# Reading a nanobody interface on an S4 domain protein

The surface this nanobody covers combines strands, loops and parts of helices, with hydrophobic side chains among charged ones. It belongs to the target, an RNA-binding S4 domain-containing protein from Actinomycetota.

Target sequence: MTSEPVIEVPIHDDAIRLGQLLKLSGVVEDGAEARELIQTGRVSVDGEVETRRAHQVAPGSRVELPGVVLTVVHAGTES

Starting nanobody: QVQLVESGGGLVQAGGSLRLSCAASGNISSFAIMGWYRQTPGSQRELVATIASRKGVFAGNTNYVDSVKGRFTISGDNAKNTVYLQMSSLKPEDTAVYYCNLRQLSTPRFEAYDYWGQGTQVTVSS

In silico complex, binder last:
Amino acid sequence: MTSEPVIEVPIHDDAIRLGQLLKLSGVVEDGAEARELIQTGRVSVDGEVETRRAHQVAPGSRVELPGVVLTVVHAGTES
Amino acid sequence: QVQLVESGGGLVQAGGSLRLSCAASGNISSFAIMGWYRQTPGSQRELVATIASRKGVFAGNTNYVDSVKGRFTISGDNAKNTVYLQMSSLKPEDTAVYYCNLRQLSTPRFEAYDYWGQGTQVTVSS
């Protein structure tokens, strides 16, 4: 089994900006931490390193950072 | 340095309930993931449930392995730095040693650190 804990992050929209996703999940305290984590190449989206905090992440995506994996899910049928 | 102490294991009949506790001491960061893993002899340690903190508060951010969804509930008590696993509708296949885990991410380097408890035996008999 992969040893990384997984956090499911529900979103109501079709996508969320990567920096906003990190803040929403609680892994960073603010936008400055999100930017630092992303811009230093410590975040991968669906297996590829992503350095743009404005990159759009959709439900079904797997976002990896040191020590934890985020999975983006749709919060429901509300749209 | 973080130390974890599990308690609450034991022997219970199938269909019964147990509540595991994991008390954490030491310096715990504002973001941390606590959880429970279980292991049977000859198998790898399997994740059971996790709960993540936001700003030092364990609320919401939970995840469960499919085999325990609807039966197990993870929760936190931030005043005590303690996480609970409420296990209901227990089955013989839930028999295992249950280990508490705490993972935290240091800043600004964003390095992950794991701490493990000693384990507590849960045995579910028919």
């Amino acid at each position: 089994m992969t040893s990384e804990p997984v956090i499911e992050v529900p979103i109501h929209d079709d996508a969320i900006r990567l920096g906003q996703l990190l803040k929403l999940s609680g892994v960073v305290e603010d936008g400055a931490e999100a930017r630092e984590l992303i811009q230093t190449g410590r975040v991968s989206v669906d297996g590829e390193v992503e350095t743009r905090r404005a990159h759009q992440v959709a439900p079904g995506s797997r976002v990896e950072l040191p020590g934890v994996v985020l999975t983006v899910v749709h919060a429901g049928t509300e749209s | 340095q973080v130390q974890l102490v599990e308690s609450g294991g034991g022997l219970v009949q199938a269909g019964g309930s147990l509540r595991l506790s994991c008390a954490a001491s030491g310096n715990i960061s504002s973001f941390a993931i606590m959880g429970w893993y279980r292991q049977t002899p000859g198998s790898q340690r399997e994740l059971v449930a996790t709960i993540a903190s936001r700003k030092g508060v364990f609320a919401g951010n939970t995840n469960y392995v499919d085999s325990v969804k609807g039966r197990f509930t993870i929760s936190g008590d931030n005043a005590k730095n303690t996480v609970y696993l409420q296990m209901s509708s227990l089955k013989p296949e839930d028999t295992a040693v249950y280990y508490c885990n705490l993972r935290q991410l240091s800043t600004p380097r964003f390095e992950a650190y794991d701490y493990w408890g000693q384990g507590t035996q849960v045995t579910v008999s028919s």

All structures here are computed, and every verdict on binding comes from a prediction rather than a measurement. Numbering runs sequentially along each chain, without an antibody scheme. Swaps always name binder residues, and each mutant is built on and compared with the running best, initially the starting nanobody.

## Mutant 1

Is predicted binding better after F31W/A52F/F110S? No, it is far worse.

In the starting design, binder F31 in CDR1 rests on target I7, G26 and V27, and A52 in CDR2 also touches I7. Binder F110 in CDR3 lies against target E36 and L37. The mutant has no reliable pose, but crowding near I7 and the loss of the ring at 110 are plausible costs.

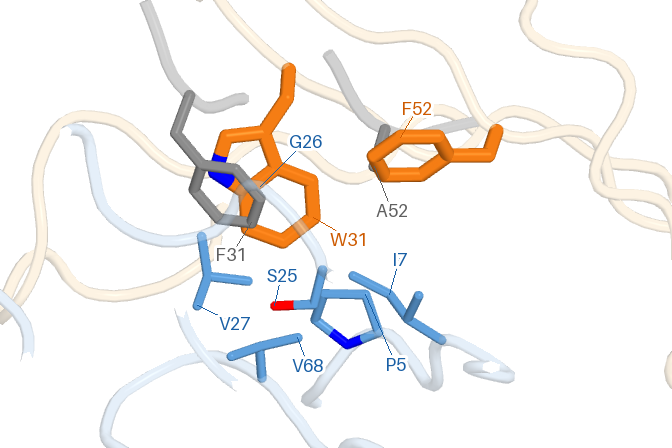
F31W and A52F near target I7, G26 and V27, with old side chains gray, new ones orange and target residues blue. Each close-up shows one of several predicted models, with close polar atoms joined by dashes; some don't hold up in repeat predictions, and the text doesn't count them.

## Mutant 2

Could S30I/F31L/L105Y weaken the interaction? Yes, the prediction is weaker.

Isoleucine lacks the hydroxyl of binder S30, which hydrogen-bonds to target E29. Leucine shrinks the side chain at 31, and tyrosine brings a ring where CDR3's L105 meets target P66. The pose is uncertain, and the three effects cannot be separated.

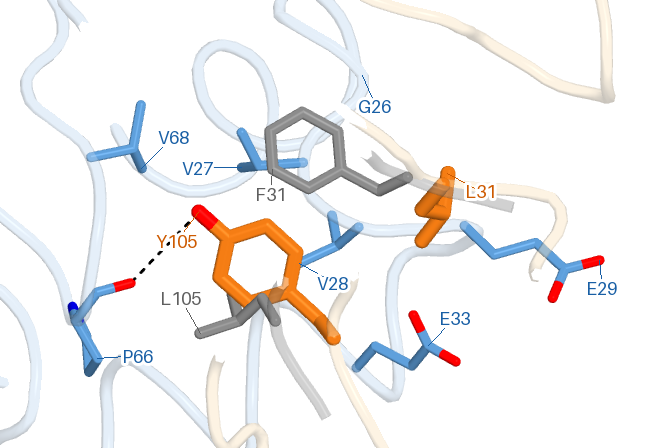
F31L and L105Y near target V27, E29 and P66.

## Mutant 3

Does A52Q impair binding? No, modelled binding is about the same.

Binder Q52 keeps the contact with target I7 and adds a hydrogen bond to the backbone of target S25. There is apparently room for a longer, polar side chain, though the bond brings no clear gain. The starting design remains the running best.

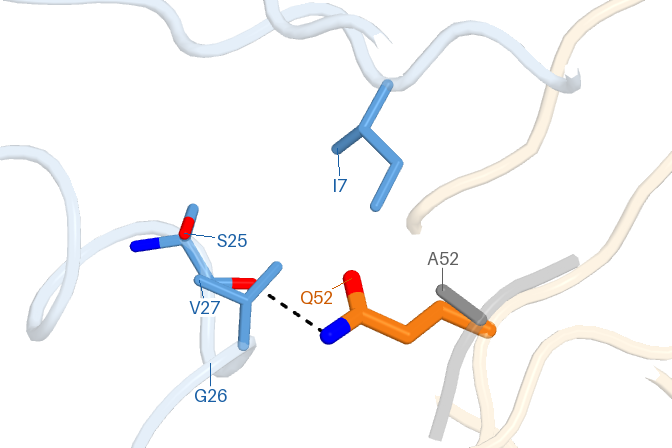
A52Q beside target I7 and S25.

## Mutant 4

What is the predicted consequence of A52L/K55R/R109E for target engagement? Probably little change.

Binder L52 still touches target I7. The salt bridge from CDR2's K55 to target E29 fades to a marginal contact with arginine. Binder position 109 in CDR3 bonds to target R42 through its own backbone, which may explain why that bond survives a charge reversal. These swaps are not kept.

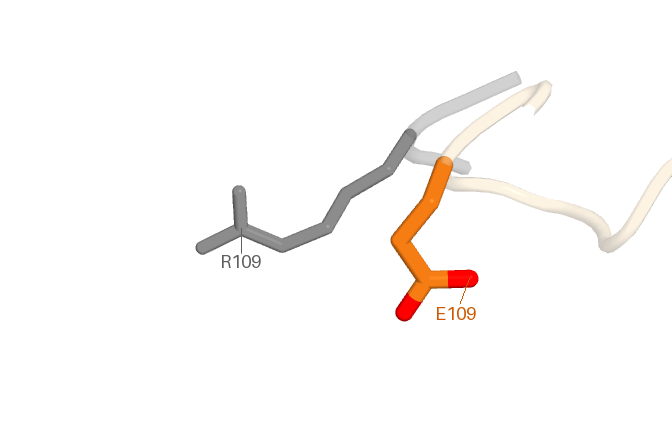
R109E, with no target residue close enough to be drawn.

## Mutant 5

Is predicted binding gained or reduced with I28L/A32D/A52R? Reduced.

Binder I28 and A32 in CDR1 have no stable contact with the target, though they may shape the loop. Arginine at 52 would bring a charge beside hydrophobic target I7. Without a trustworthy pose, either explanation is a guess.

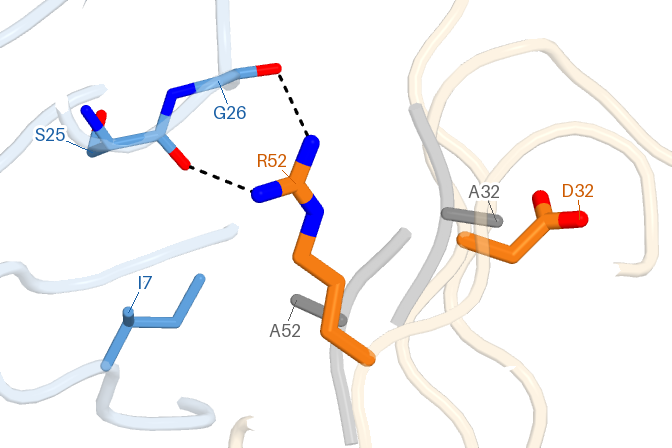
A52R and A32D near target I7, S25 and G26.

## Mutant 6

Is binding better after I33R/R103K/R109H, or not? It is predicted to be much worse, and the pose is unresolved.

Binder I33 in CDR1 sits on target P5 and V68, a nonpolar setting that probably suits arginine poorly. Binder R103 in CDR3 forms a salt bridge with target E4, touches P5 and G67, and hydrogen-bonds to the G67 backbone. Lysine keeps the charge but may not reach both polar partners. Histidine could, in principle, retain the backbone bond at 109.

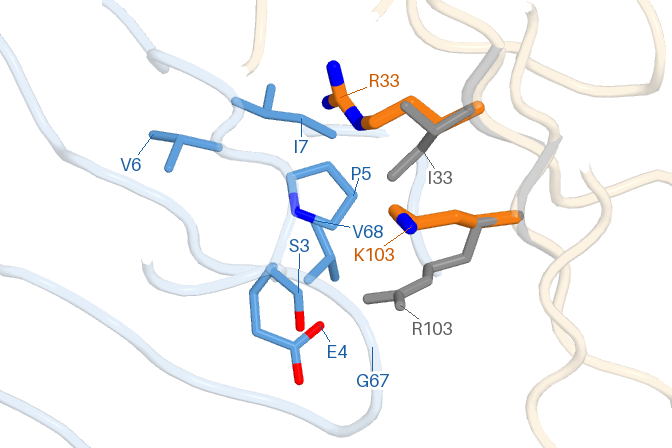
R103K and I33R, laid onto the earlier design's pose, near target E4, P5, G67 and V68.

## Mutant 7

Could R103G/L105F/F110L weaken the interaction? Yes, the expected loss is large.

Glycine removes the binder side chain that pairs with target E4. Leucine offers less surface to target L37, while phenylalanine adds bulk near target P66. No dependable pose emerges, so the cost cannot be assigned to one swap.

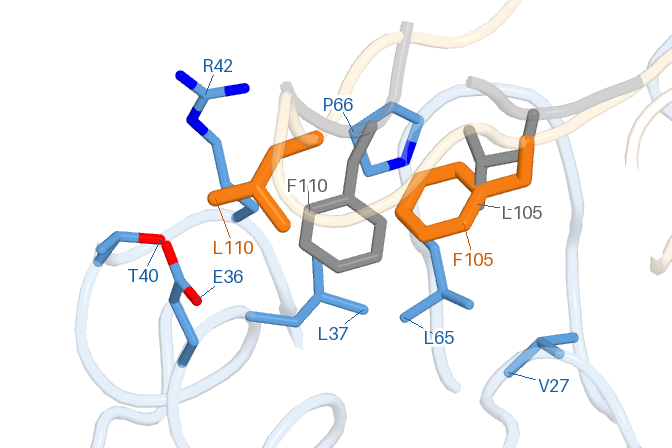
F110L and L105F near target L37, R42 and P66.

## Mutant 8

Does F31E/R54I/L105E impair binding? Yes, severely, in the prediction.

Two hydrophobic binder residues become acids, on a target that already carries E29 nearby. Isoleucine also replaces CDR2's R54, which touches target G26 and hydrogen-bonds to the backbone of target K23. Lost packing and charge repulsion are reasonable suspects, though the model settles on no pose.

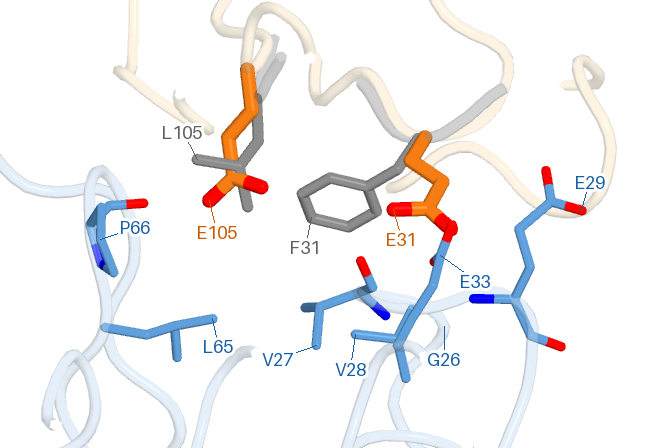
F31E and L105E, laid onto the earlier design's pose, near target V27, E29 and P66.

## Mutant 9

What should A52Q/V57N/R109E do to target engagement? Probably strengthen it, and this mutant becomes the running best.

Binder Q52 again bonds to the target S25 backbone, and E109 keeps its backbone bond to target R42. Position 57 in CDR2 makes no lasting contact before or after. Elsewhere, binder F31 gains target V68, and F110 gains target V28 and E33.

A52Q alone changed little, as did the earlier mutant containing R109E. The combination may seat the loops better, but the contacts do not reveal which swap is responsible.

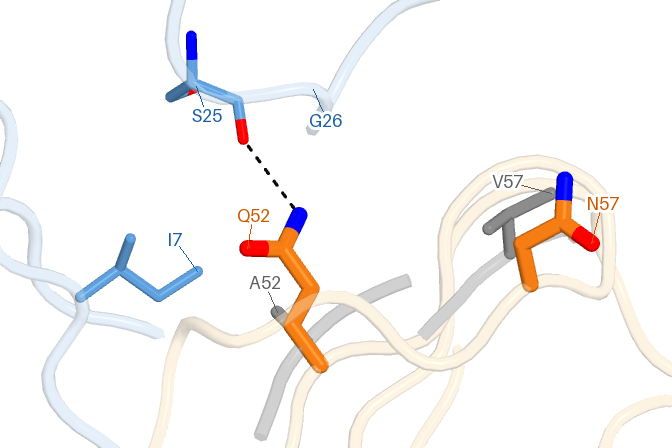
A52Q and V57N near target I7, S25 and G26.

## Mutant 10

Is binding gained or reduced with I33L? Neither; the prediction hardly moves.

Both side chains rest on target P5, I7 and V68. This spot seems to accept either shape of branched hydrocarbon. The running best keeps I33.

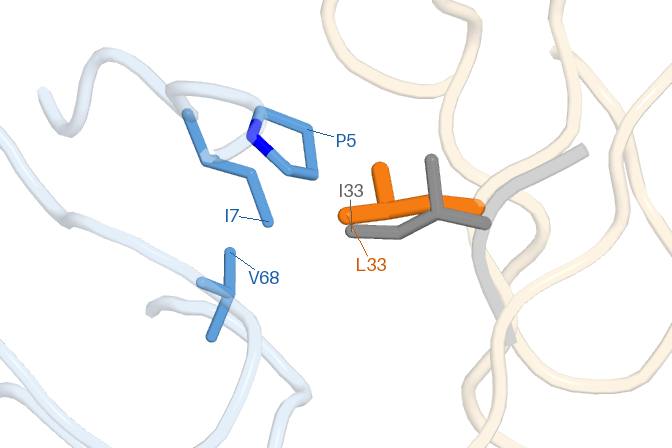
I33L against target P5, I7 and V68.

## Mutant 11

Is predicted binding better after S30E/F31Q/L105F? Better, yes, and all three swaps carry forward.

Binder F105 lies on target G67 and V68, where leucine touched P66. Binder E30 loses serine's bond to target E29, and Q31 gives up the ring's packing, only brushing target G26, V27 and V28. Meanwhile binder N61 bonds to the target E8 backbone, T107 meets target E29, and F110 reaches target V27.

The new contacts may outweigh the losses in CDR1. L105F also appeared in mutant 7, so it is no guarantee of success.

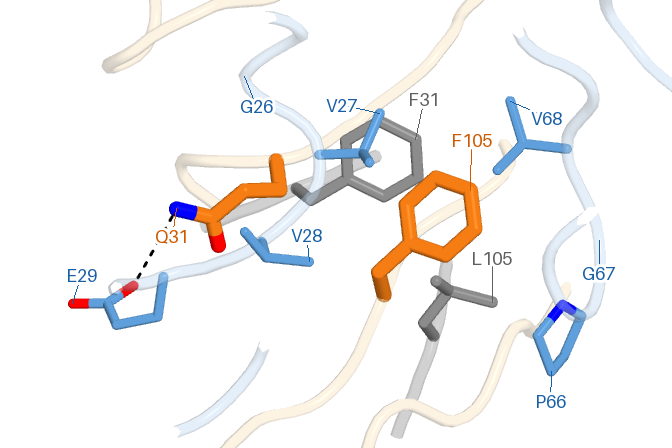
F31Q and L105F near target V27, P66, G67 and V68.

## Mutant 12

Could Q31Y/R54K/F105M weaken the interaction? Yes, it likely weakens it greatly.

In the running best, binder R54 bonds to the target L24 backbone, which the shorter lysine may not manage. Methionine removes the flat ring from target G67 and V68, and tyrosine adds bulk near target V27. These remain inferences, since the pose is unreliable.

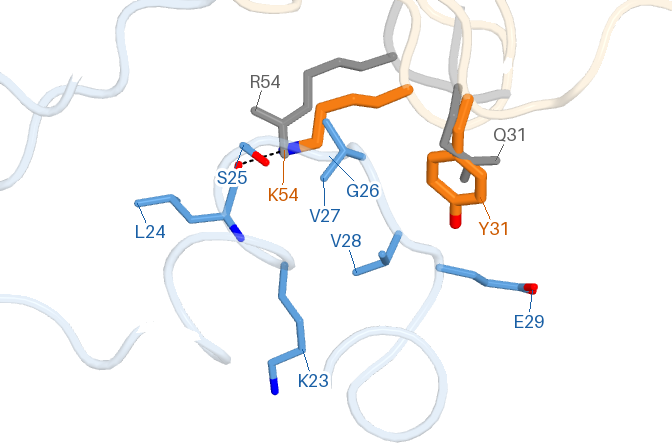
R54K and Q31Y near target L24, G26 and V27.

## Mutant 13

Does Q31P/R103T/F110L impair binding? Yes, the modelled drop is steep, leaving no credible pose.

Binder F110 by now touches target V27, V28, E33, L37, L65 and P66, a spread that leucine probably cannot cover. Threonine cannot reproduce the salt bridge from binder R103 to target E4, and proline may distort CDR1.

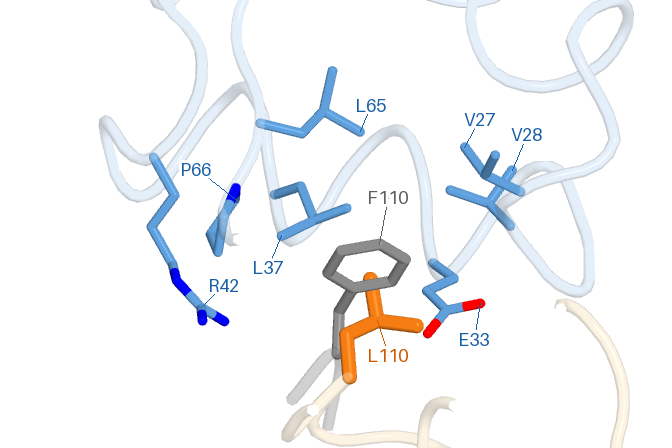
F110L, laid onto the earlier design's pose, among target V27, L37, L65 and P66.

## Mutant 14

What does the prediction say about F105W and target engagement? Probably stronger engagement, making this the running best.

Binder W105 keeps the packing on target G67 and V68 and adds a hydrogen bond to the target P66 backbone. Tryptophan has a ring NH that phenylalanine lacks, a likely source of the gain. This lone swap wins even though binder I33, T107 and F110 lose touch with target V68, E29 and V27, respectively.

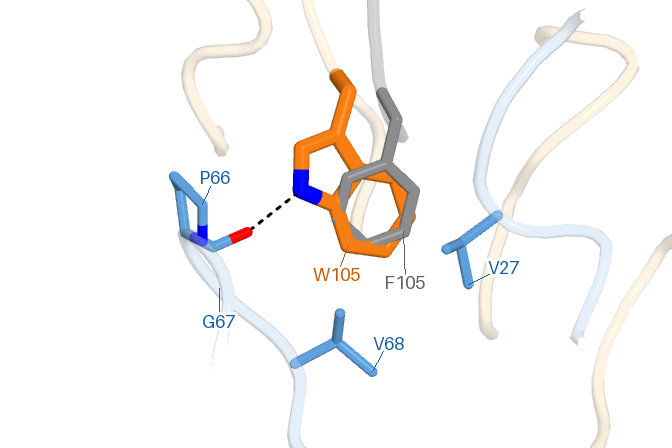
F105W beside target P66, G67 and V68.

## Mutant 15

Is predicted binding gained or reduced with Q31F/Q52A/W105L? Sharply reduced.

Binder F31 packs on target I7, G26 and V27 again. However, A52 loses the bond to target S25 and only grazes I7, while L105 makes scant contact with target P66. Binder R54 trades its bond to target L24 for a salt bridge with E29, and F110 loses target L65.

Since alanine and glutamine at 52 performed alike earlier, losing tryptophan is the leading suspect, though it is not isolated here.

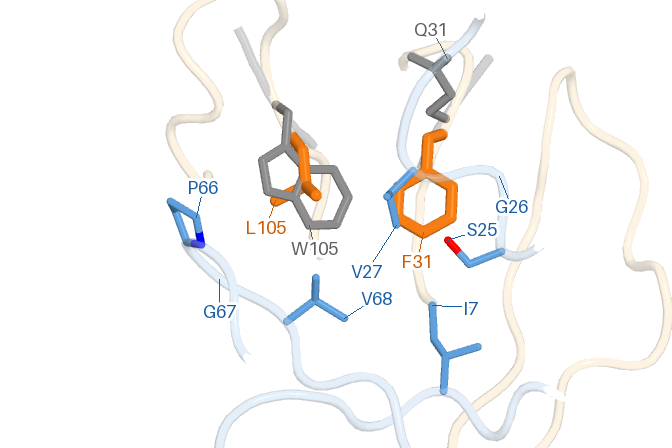
Q31F and W105L near target I7, V27, P66 and V68.

## Mutant 16

Is binding better after Q31F/I33L/Q104M, or not? It is predicted to be better, and the swaps are kept.

Binder F31 replaces glutamine's glancing contacts with packing on target I7, V27 and V68. Binder L33 holds target P5 and I7 as isoleucine did, and position 104 in CDR3 has no steady partner either way. Framework L47 gains target P5 as R103 lets go of it, and F110 regains target V27 while losing E33.

The restored ring is a plausible contributor, this time with Q52 and W105 in place. The gain comes despite binder E30 lying near the like charge of target E29.

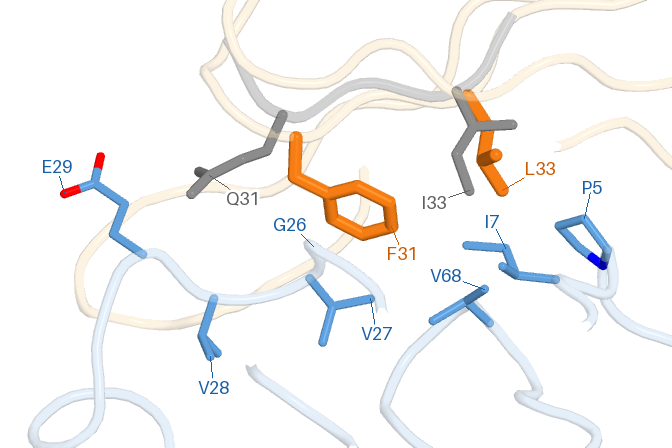
Q31F and I33L near target P5, I7, V27 and V68.

## What this target wants

Mutant 16 is the overall best, with a confidently modelled interface and far better predicted binding than the start. It carries S30E/I33L/A52Q/V57N/Q104M/L105W/R109E.

Final nanobody: QVQLVESGGGLVQAGGSLRLSCAASGNISEFALMGWYRQTPGSQRELVATIQSRKGNFAGNTNYVDSVKGRFTISGDNAKNTVYLQMSSLKPEDTAVYYCNLRMWSTPEFEAYDYWGQGTQVTVSS

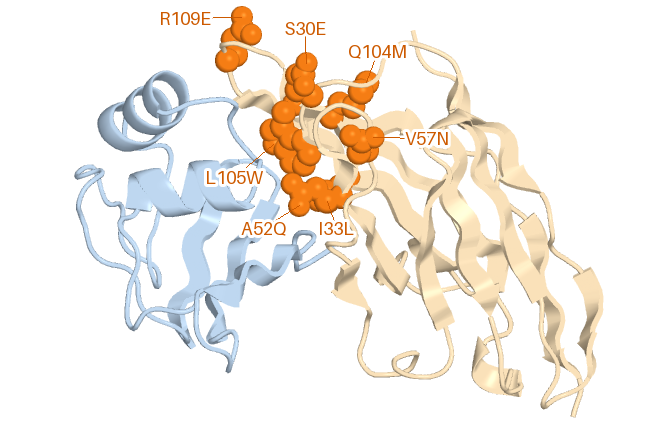
The final complex, with the target pale blue, the binder pale orange and side chains that differ from the start as orange spheres.

The predictions favor hydrophobic packing supported by hydrogen bonds to the target's backbone. The clearest evidence is for tryptophan at binder 105, covering target G67 and V68 and bonding to P66. They also favor keeping binder F110 against target V27, L37, L65 and P66, R103 between target E4 and G67, and R54 by the target L24 backbone. Every mutant replacing one of those three fares far worse, although always with other swaps present.

Around target P5, I7 and V27, the predictions favor isoleucine or leucine at binder 33 and phenylalanine at 31, though glutamine at 31 can be accommodated. Binder 52 accepts alanine, leucine or glutamine, and 109 accepts either charge, probably because it bonds through its backbone.

The changes to avoid, on this computed evidence, are shrinking 103, 105 or 110, putting charges against the hydrophobic patch, and placing arginine or an aromatic ring at 52.